User: The target is a barstar family protein.
Target sequence: MTMKSFFVRLDPLISSADEFLKSMYYLLWFPGYFGFNWNSLYDCLRDFEWISYTKIVIEHDSLPNIPDFELKIYLEILRDAVIDWEKDESHQLEVVFYEKNRMRIYNILMRD
Starting minibinder sequence: NDVRVTFRDLLRLFELIEAGKLSPELHEEAKAYARKLGDKYVSVSEEEDDDPDYYYIVDTYRYSDGQELPIERRIRRQ

Modelled complex:
């Protein structure tokens, strides 16, 4: 009865969406059908059948240094995944940020 | 100071901030939730609106890293 977490931490020096998607692919063990685009990321973050751990933790030491419109897409993907996993007992998804990034996250998500 | 916070907690805070713009009760909940998530200095101010029929009450939380979180509520003058 071991409560182990599958823990990953994003590299703070990532500076492009392509680098970011590649990093997620390697860190989360995405399957070979991953398309290296935001739609593929959306699908994979809601699946996790290849990960046997119940709890999956994605920690961000900083936000990726990518254009704001892509950062918004990423944050919306994460929001939807976190909410949807609350409805499913097979996995628990926890997304972690440093509190110092709270206003940047607010501004990206809540402003048009 | 490297305090971690879950995205779920941030999303709850953001929902309360947005709802609190229209509801005094939810405005107070947003303030309480913001206190729970960080180091706190709270000041209260009134700010003028471009529309003279309104003004803002702004509760500003200051965190140990120097960043500020203003939580606003727009008030219609009587």
């Amino acid at each position: 009865m071991t409560m182990k977490s599958f823990f990953v931490r994003l590299d703070p020096l990532i500076s492009s969406a392509d680098e970011f998607l590649k990093s997620m692919y390697y860190l989360l063990w995405f399957p070979g059908y991953f398309g290296f685009n935001w739609n593929s990321l959306y699908d994979c973050l809601r699946d996790f059948e290849w990960i046997s751990y119940t709890k999956i933790v994605i920690e961000h030491d900083s936000l990726p240094n990518i254009p704001d419109f892509e950062l918004k897409i990423y944050l919306e993907i994460l929001r939807d995944a976190v909410i949807d996993w609350e409805k499913d007992e097979s996995h628990q998804l926890e997304v972690v940020f440093y509190e110092k990034n709270r206003m940047r996250i607010y501004n990206i998500l809540m402003r048009d | 100071n490297d305090v971690r916070v879950t995205f779920r907690d941030l999303l709850r805070l953001f929902e309360l901030i947005e709802a609190g713009k229209l509801s005094p009760e939810l405005h107070e909940e947003a303030k309480a939730y913001a206190r729970k998530l960080g180091d706190k200095y709270v000041s209260v101010s009134e700010e003028e609106d471009d529309d003279p029929d309104y003004y803002y009450i702004v509760d500003t939380y200051r965190y140990s890293d120097g960043q500020e979180l203003p939580i606003e509520r727009r008030i219609r003058r009587q």

Reply: All structures and binding effects here are computed predictions, with no experimental measurements behind them.

User: With Phe7Tyr/Gly38Tyr, would the binder hold the target more firmly?

Reply: No, less firmly, by prediction, so the parent sequence stays. Phe7, in the binder's first helix, nestles among target Leu78, Arg79, Val95, Phe97 and Leu109. Tyrosine keeps these contacts and hydrogen-bonds to the backbone of target Leu75, but the binder shifts and its Tyr63 leaves target Arg102. Binder loop position 38 makes no lasting contact either way. The hydroxyl may suit this greasy pocket poorly, though neither mutation is isolated.

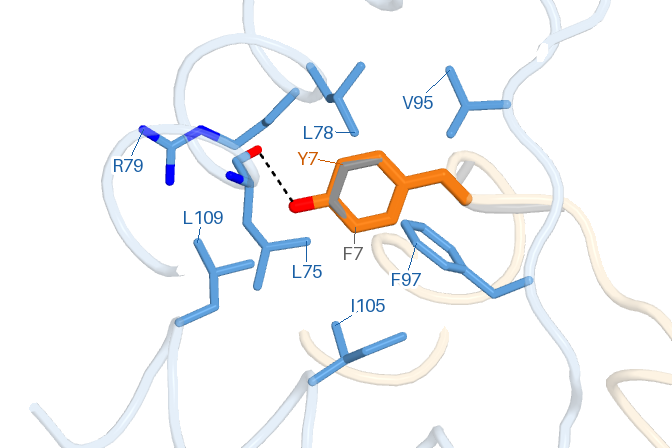
Phe7Tyr near target Leu75, Val95 and Phe97, with the old side chain gray, the new one orange and target residues blue. Dashes in these pictures mark polar contacts in a single prediction; the text counts only contacts that most of the models share.

User: Which direction does affinity move with Arg4Lys/Phe7Trp?

Reply: Downward, in the model, and both are dropped. On the binder's first strand, lysine keeps arginine's salt bridge to target Glu59 but lies near the target's positive Arg9. Tryptophan additionally reaches target Leu75 and Ile105, while binder Arg8 loses target Val82. Charge repulsion or the bulkier ring could be responsible.

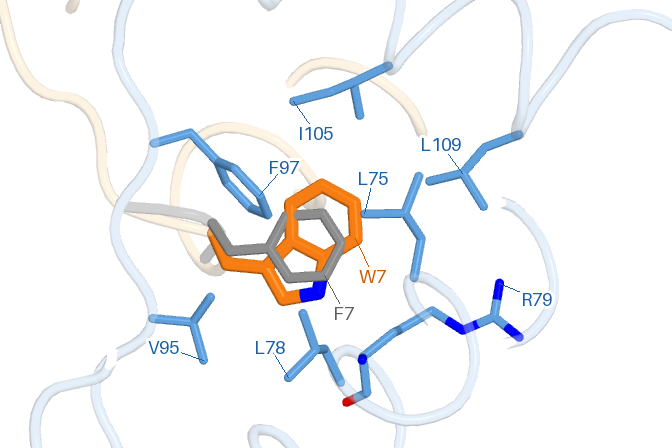
Phe7Trp among target Leu75, Phe97 and Ile105.

User: Is Phe7Gln/Glu68Leu likely to strengthen binding?

Reply: No, it is predicted to weaken it greatly, so the parent sequence stands. The variant cannot be placed reliably, leaving its contacts unknown. Binder Glu68, on the fourth strand, only grazes target Met103 in the parent, so the likelier cause is a polar amide replacing the pocket's aromatic ring.

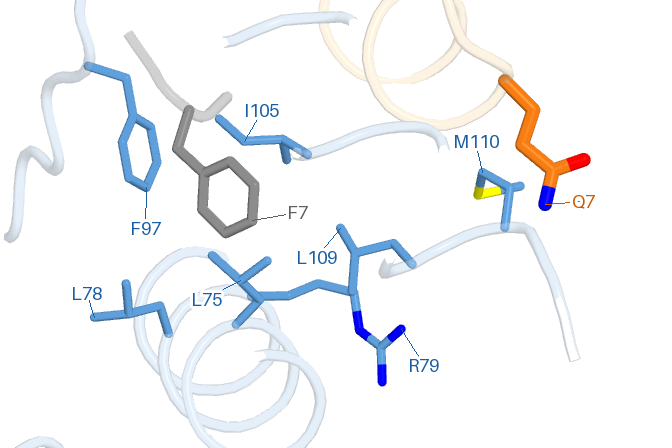
Phe7Gln overlaid on the parent's pose, beside target Leu78, Phe97 and Leu109.

User: What happens to binding with Arg4Ile/Phe7Asp?

Reply: Predicted binding gets much weaker, and the pair is discarded. No dependable arrangement emerges. Isoleucine cannot form the salt bridge to target Glu59, and burying aspartate among hydrophobic side chains would probably be costly.

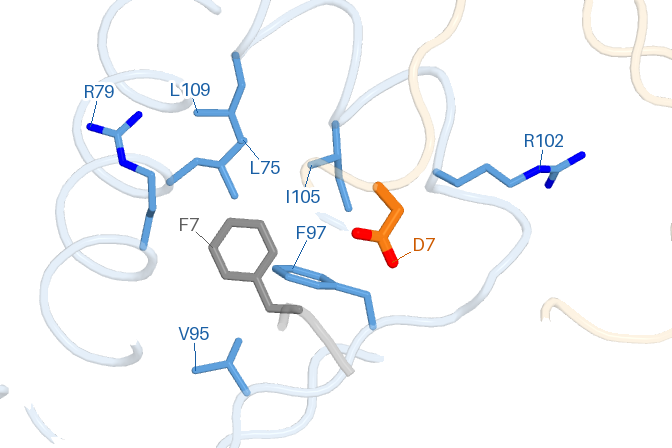
Phe7Asp superimposed on the parent's pose, near target Arg79, Val95 and Phe97.

User: Would Phe7Asp/Gln67Glu be a stronger or weaker candidate?

Reply: Far weaker, the predictions suggest, so it is also set aside. Its placement is uncertain. In the parent, binder Gln67 on the fourth strand hydrogen-bonds to the backbone of target Lys100, and glutamate lacks its donor group. Still, this step and the previous one share Asp7, making that the main suspect.

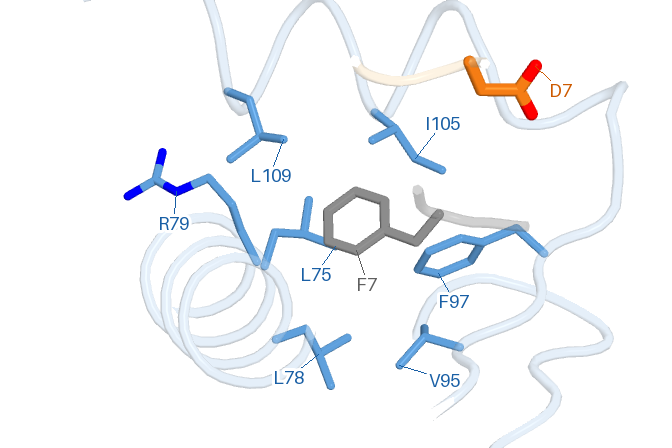
Phe7Asp on the parent's pose, amid target Leu78, Phe97 and Leu109.

User: True or false: Asp2Glu/Leu22Glu strengthens binding.

Reply: True, predicted binding improves, and both mutations enter the parent sequence. Binder loop residue Asp2 rests against target Tyr98, which Glu2 only brushes. Position 22, in the binder's first helix, has no consistent target contact before or after. The contacts don't explain the gain, and neither mutation can be credited alone.

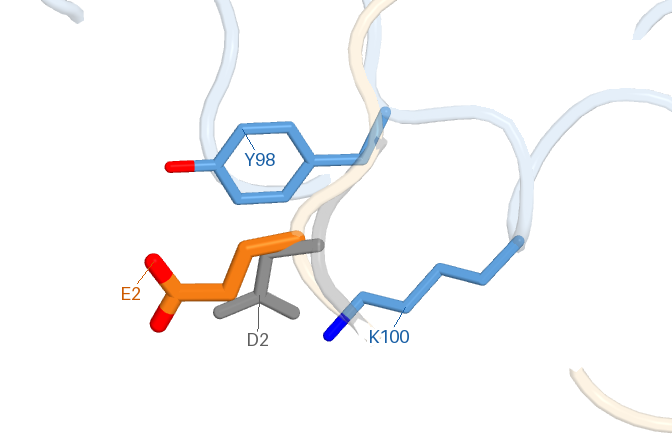
Asp2Glu beside target Tyr98 and Lys100.

User: Would Val3Asn/Phe7Gln give this new parent a firmer hold?

Reply: No, a much looser one is predicted, and neither is kept. In the parent, binder loop residue Val3 touches target Glu99 and shares a backbone hydrogen bond with it. The variant has no trustworthy placement, echoing the earlier step with Gln7.

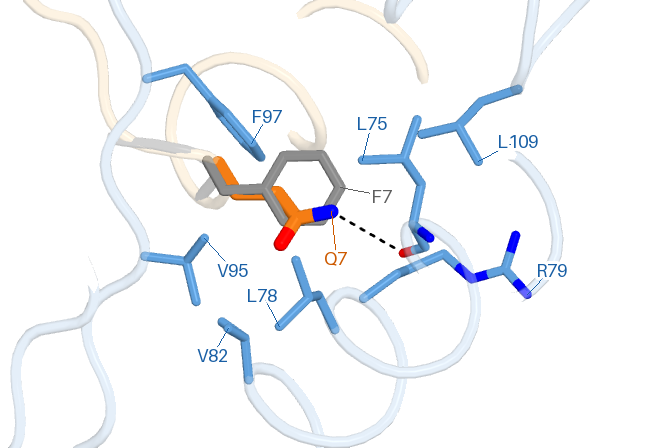
Phe7Gln with target Leu78, Val95 and Phe97.

User: Which way does affinity move with Arg8Met?

Reply: Downward, as computed, so Arg8 stays. From the binder's first helix, it leans on target Val82 and forms a salt bridge with target Glu86. Methionine retains only the Val82 contact, suggesting that the charge matters. Among other changes, binder Gln67 loses its hydrogen bond and binder Asp65 approaches the target's like-charged Glu99.

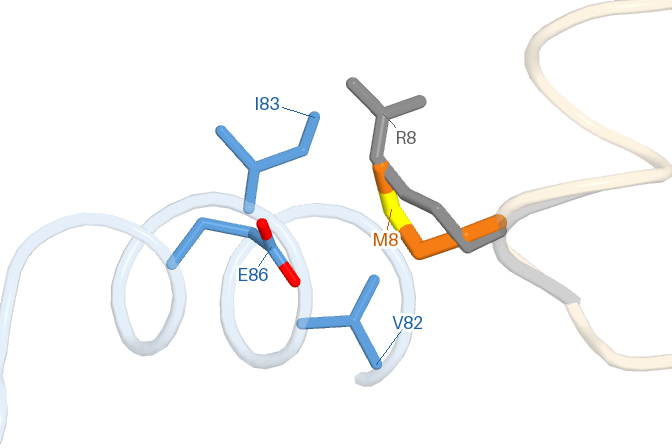
Arg8Met beside target Val82 and Glu86.

User: Is Arg4Pro likely to strengthen binding?

Reply: No, it is predicted to be neutral, and the parent sequence is unchanged. Proline still touches target Tyr98 but gives up target Val96 and Glu59, and binder Asp65 loses its salt bridge to target Arg102. In this parent, binder Arg4 also lies near target Arg9, so relief from repulsion may offset the losses.

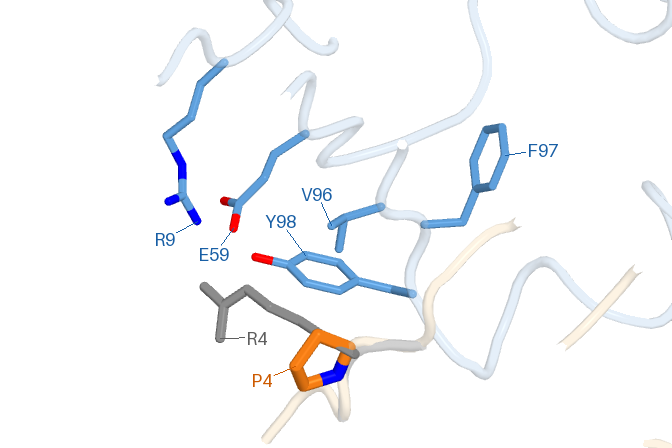
Arg4Pro with target Arg9, Glu59 and Tyr98.

User: What happens if we go with Phe7Val/Ile71Val?

Reply: Modelled binding gets far weaker, so the pair is dropped. There is no reliable complex to inspect. Both mutations shrink hydrophobic side chains: binder Phe7 in the pocket, and binder Ile71, which meets target Tyr106 from the fourth strand. Valine may be too small to fill the pocket.

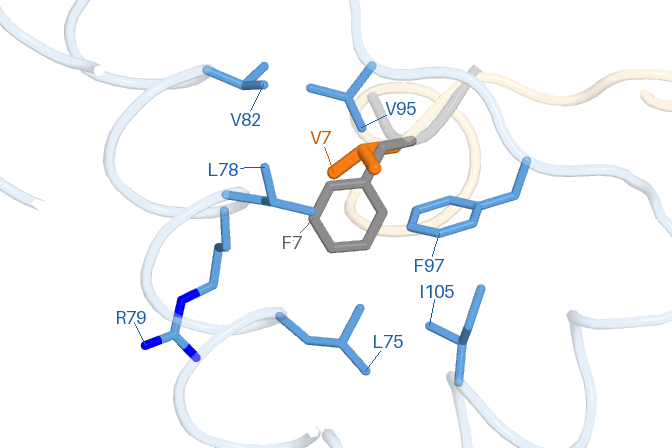
Phe7Val among target Leu78, Val95 and Phe97.

User: Would Arg4Pro/Phe14Ser be a stronger or weaker candidate?

Reply: Weaker, by prediction, and it is not retained. Phe14, in the binder's first helix, covers target Ile105, Tyr106 and Met110, whereas serine reaches only Met110. Binder Pro4 again touches just target Tyr98. Since Arg4Pro alone is neutral, losing the ring's broad hydrophobic contact is the probable cause.

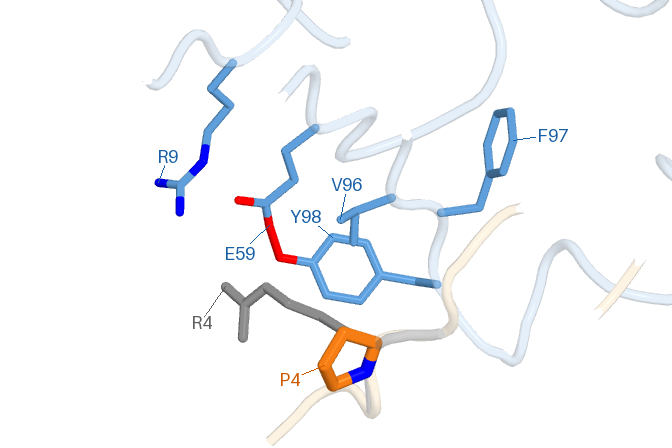
Arg4Pro near target Glu59, Val96 and Tyr98.

User: True or false: Val3Asn/Glu68Ile strengthens binding.

Reply: False; predicted binding is essentially unchanged, and the parent stays. Binder Asn3 loses valine's packing against target Glu99 but keeps the backbone hydrogen bond, which needs no particular side chain. Binder position 68 skims target Met103 either way. This tolerance further implicates Gln7 in the earlier steep drops.

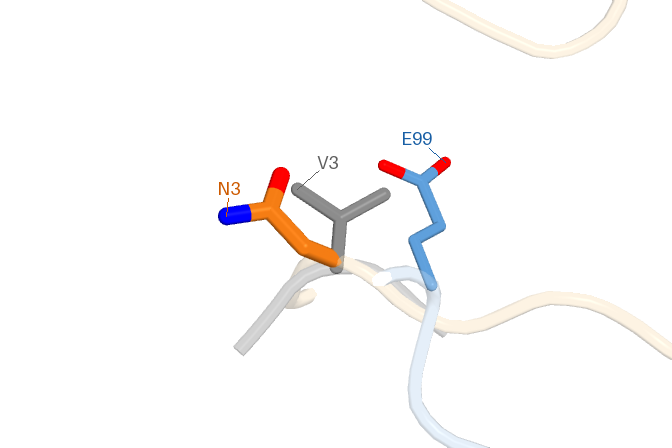
Val3Asn beside target Glu99.

User: Would Ile71Val alone make the binder hold more firmly?

Reply: No, about as firmly as before in the model, so Ile71 remains. Valine still meets target Tyr106, although binder Val5 loses target Glu99 and binder Asp65 loses its salt bridge. That points to Phe7Val as the damaging half of the earlier pair.

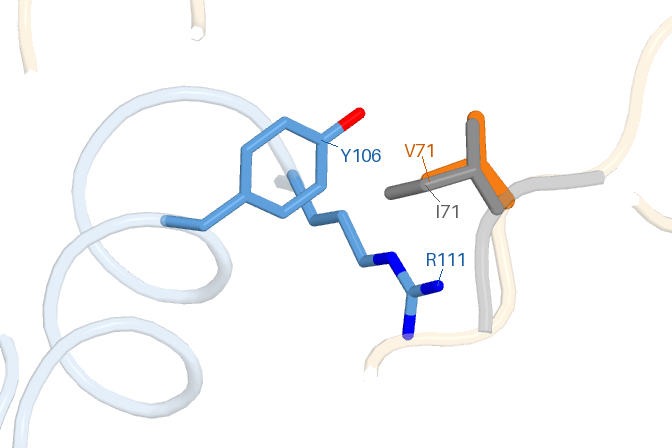
Ile71Val near target Tyr106 and Arg111.

User: Where does affinity move with Arg4Leu?

Reply: Nowhere; predicted affinity stays put, as does the parent sequence. Leucine lies against target Val96 and Tyr98, shedding both the attraction to target Glu59 and the repulsion from target Arg9. Binder Asp65 again loses its salt bridge. As with proline, the effects may roughly cancel.

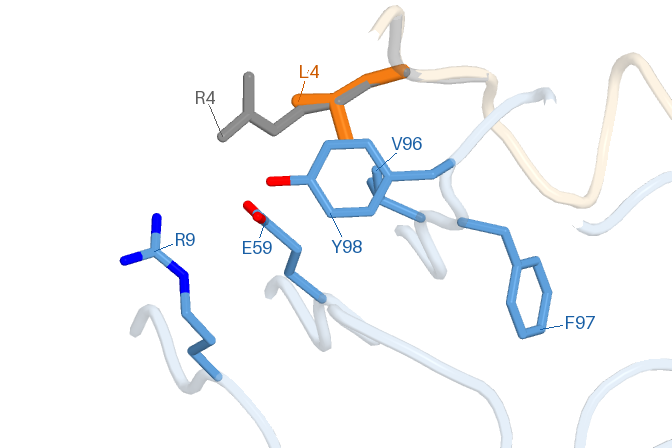
Arg4Leu with target Arg9, Glu59, Val96 and Tyr98.

User: Is Tyr63Leu likely to strengthen binding?

Reply: Yes, a large gain is predicted, and Leu63 joins the parent sequence. On the binder's third strand, tyrosine contacts target Arg102, while leucine engages both Arg102 and Met103. Neighbouring binder Ser64 gains a hydrogen bond to target Glu99, although binder Val5 loses that residue and binder Asp65 loses its salt bridge. The smaller, branched side chain may let these surfaces fit more closely.

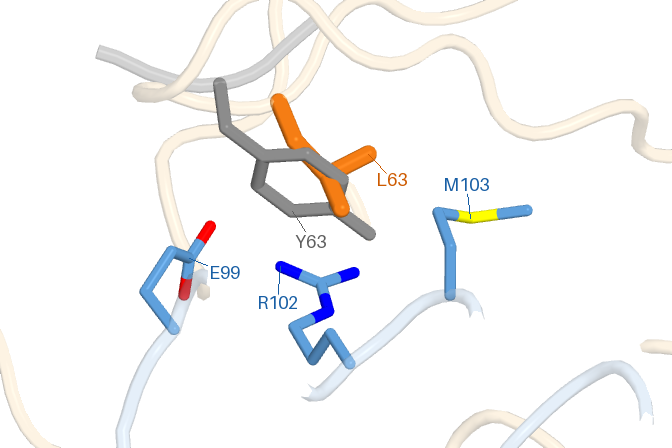
Tyr63Leu beside target Glu99, Arg102 and Met103.

User: What happens to binding with Phe7Met/Glu18Asp?

Reply: It is predicted to weaken, so neither is kept. Methionine preserves most pocket contacts, exchanging target Leu109 for Val82. In the same binder helix, Glu18 rests on target Met110, which the shorter aspartate scarcely reaches. Binder Arg8 also loses target Val82, and binder Phe14 loses target Leu109. Despite new contacts elsewhere, the helix may fit less snugly, through either mutation.

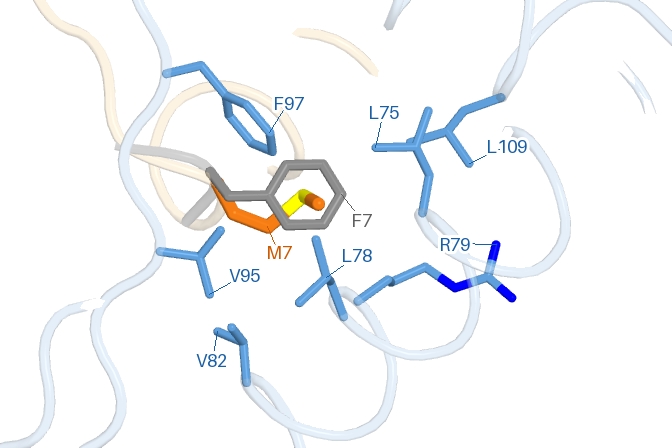
Phe7Met among target Val82, Phe97 and Leu109.

User: Would Arg8Lys be a stronger or weaker candidate?

Reply: Neither; it seems equivalent in the predictions, so Arg8 stays. Lysine loses target Val82 but preserves the salt bridge to target Glu86. Elsewhere, binder Leu13 and Phe14 reach target Arg102, and binder Ser64 loses its hydrogen bond. Taken with Arg8Met, this suggests that charge matters more than packing here.

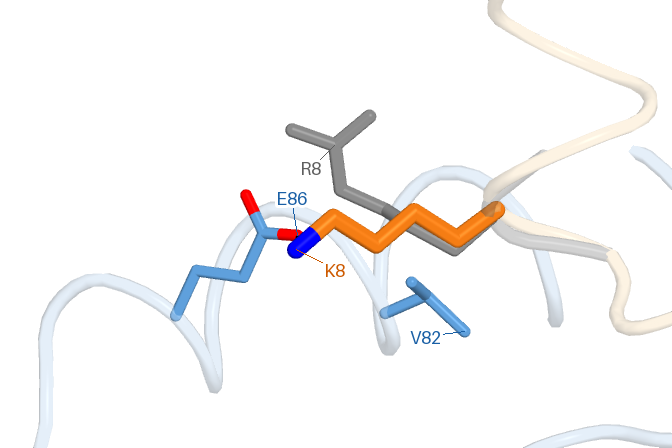
Arg8Lys beside target Val82 and Glu86.

User: Which design is best overall, and what does this target want?

Reply: The best carries Asp2Glu/Leu22Glu/Tyr63Leu and is predicted to bind far better than the start, with a confidently modelled interface.
Its sequence: NEVRVTFRDLLRLFELIEAGKESPELHEEAKAYARKLGDKYVSVSEEEDDDPDYYYIVDTYRLSDGQELPIERRIRRQ

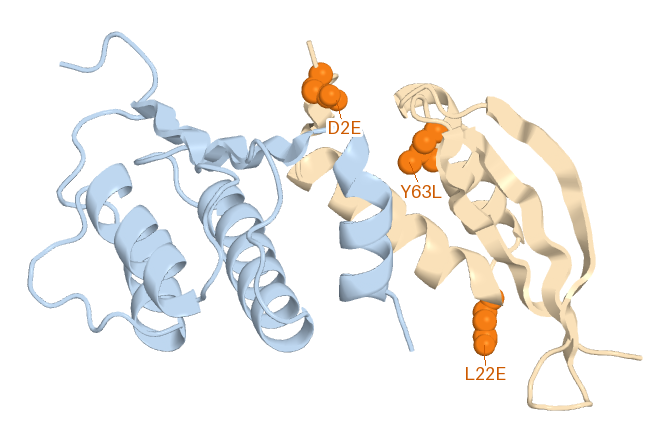
The whole final complex, target pale blue and binder pale orange, with the Asp2Glu/Leu22Glu/Tyr63Leu side chains as orange spheres.

The predictions favor a binder whose backbone pairs with target Val95, Phe97 and Glu99, with Phe7 filling the adjacent hydrophobic pocket. They also favor a large hydrophobic residue like Phe14 over target Ile105, Tyr106 and Met110, a positive charge at binder position 8 facing target Glu86, and leucine at binder position 63 against target Arg102 and Met103.

Binder positions 3, 4, 68 and 71 appear more forgiving. Avoid removing the charge at position 8 or making position 14 small and polar. Above all, keep Phe7: every variant replacing it has weaker predicted binding, especially with glutamine, aspartate or valine, although each also carries a second mutation.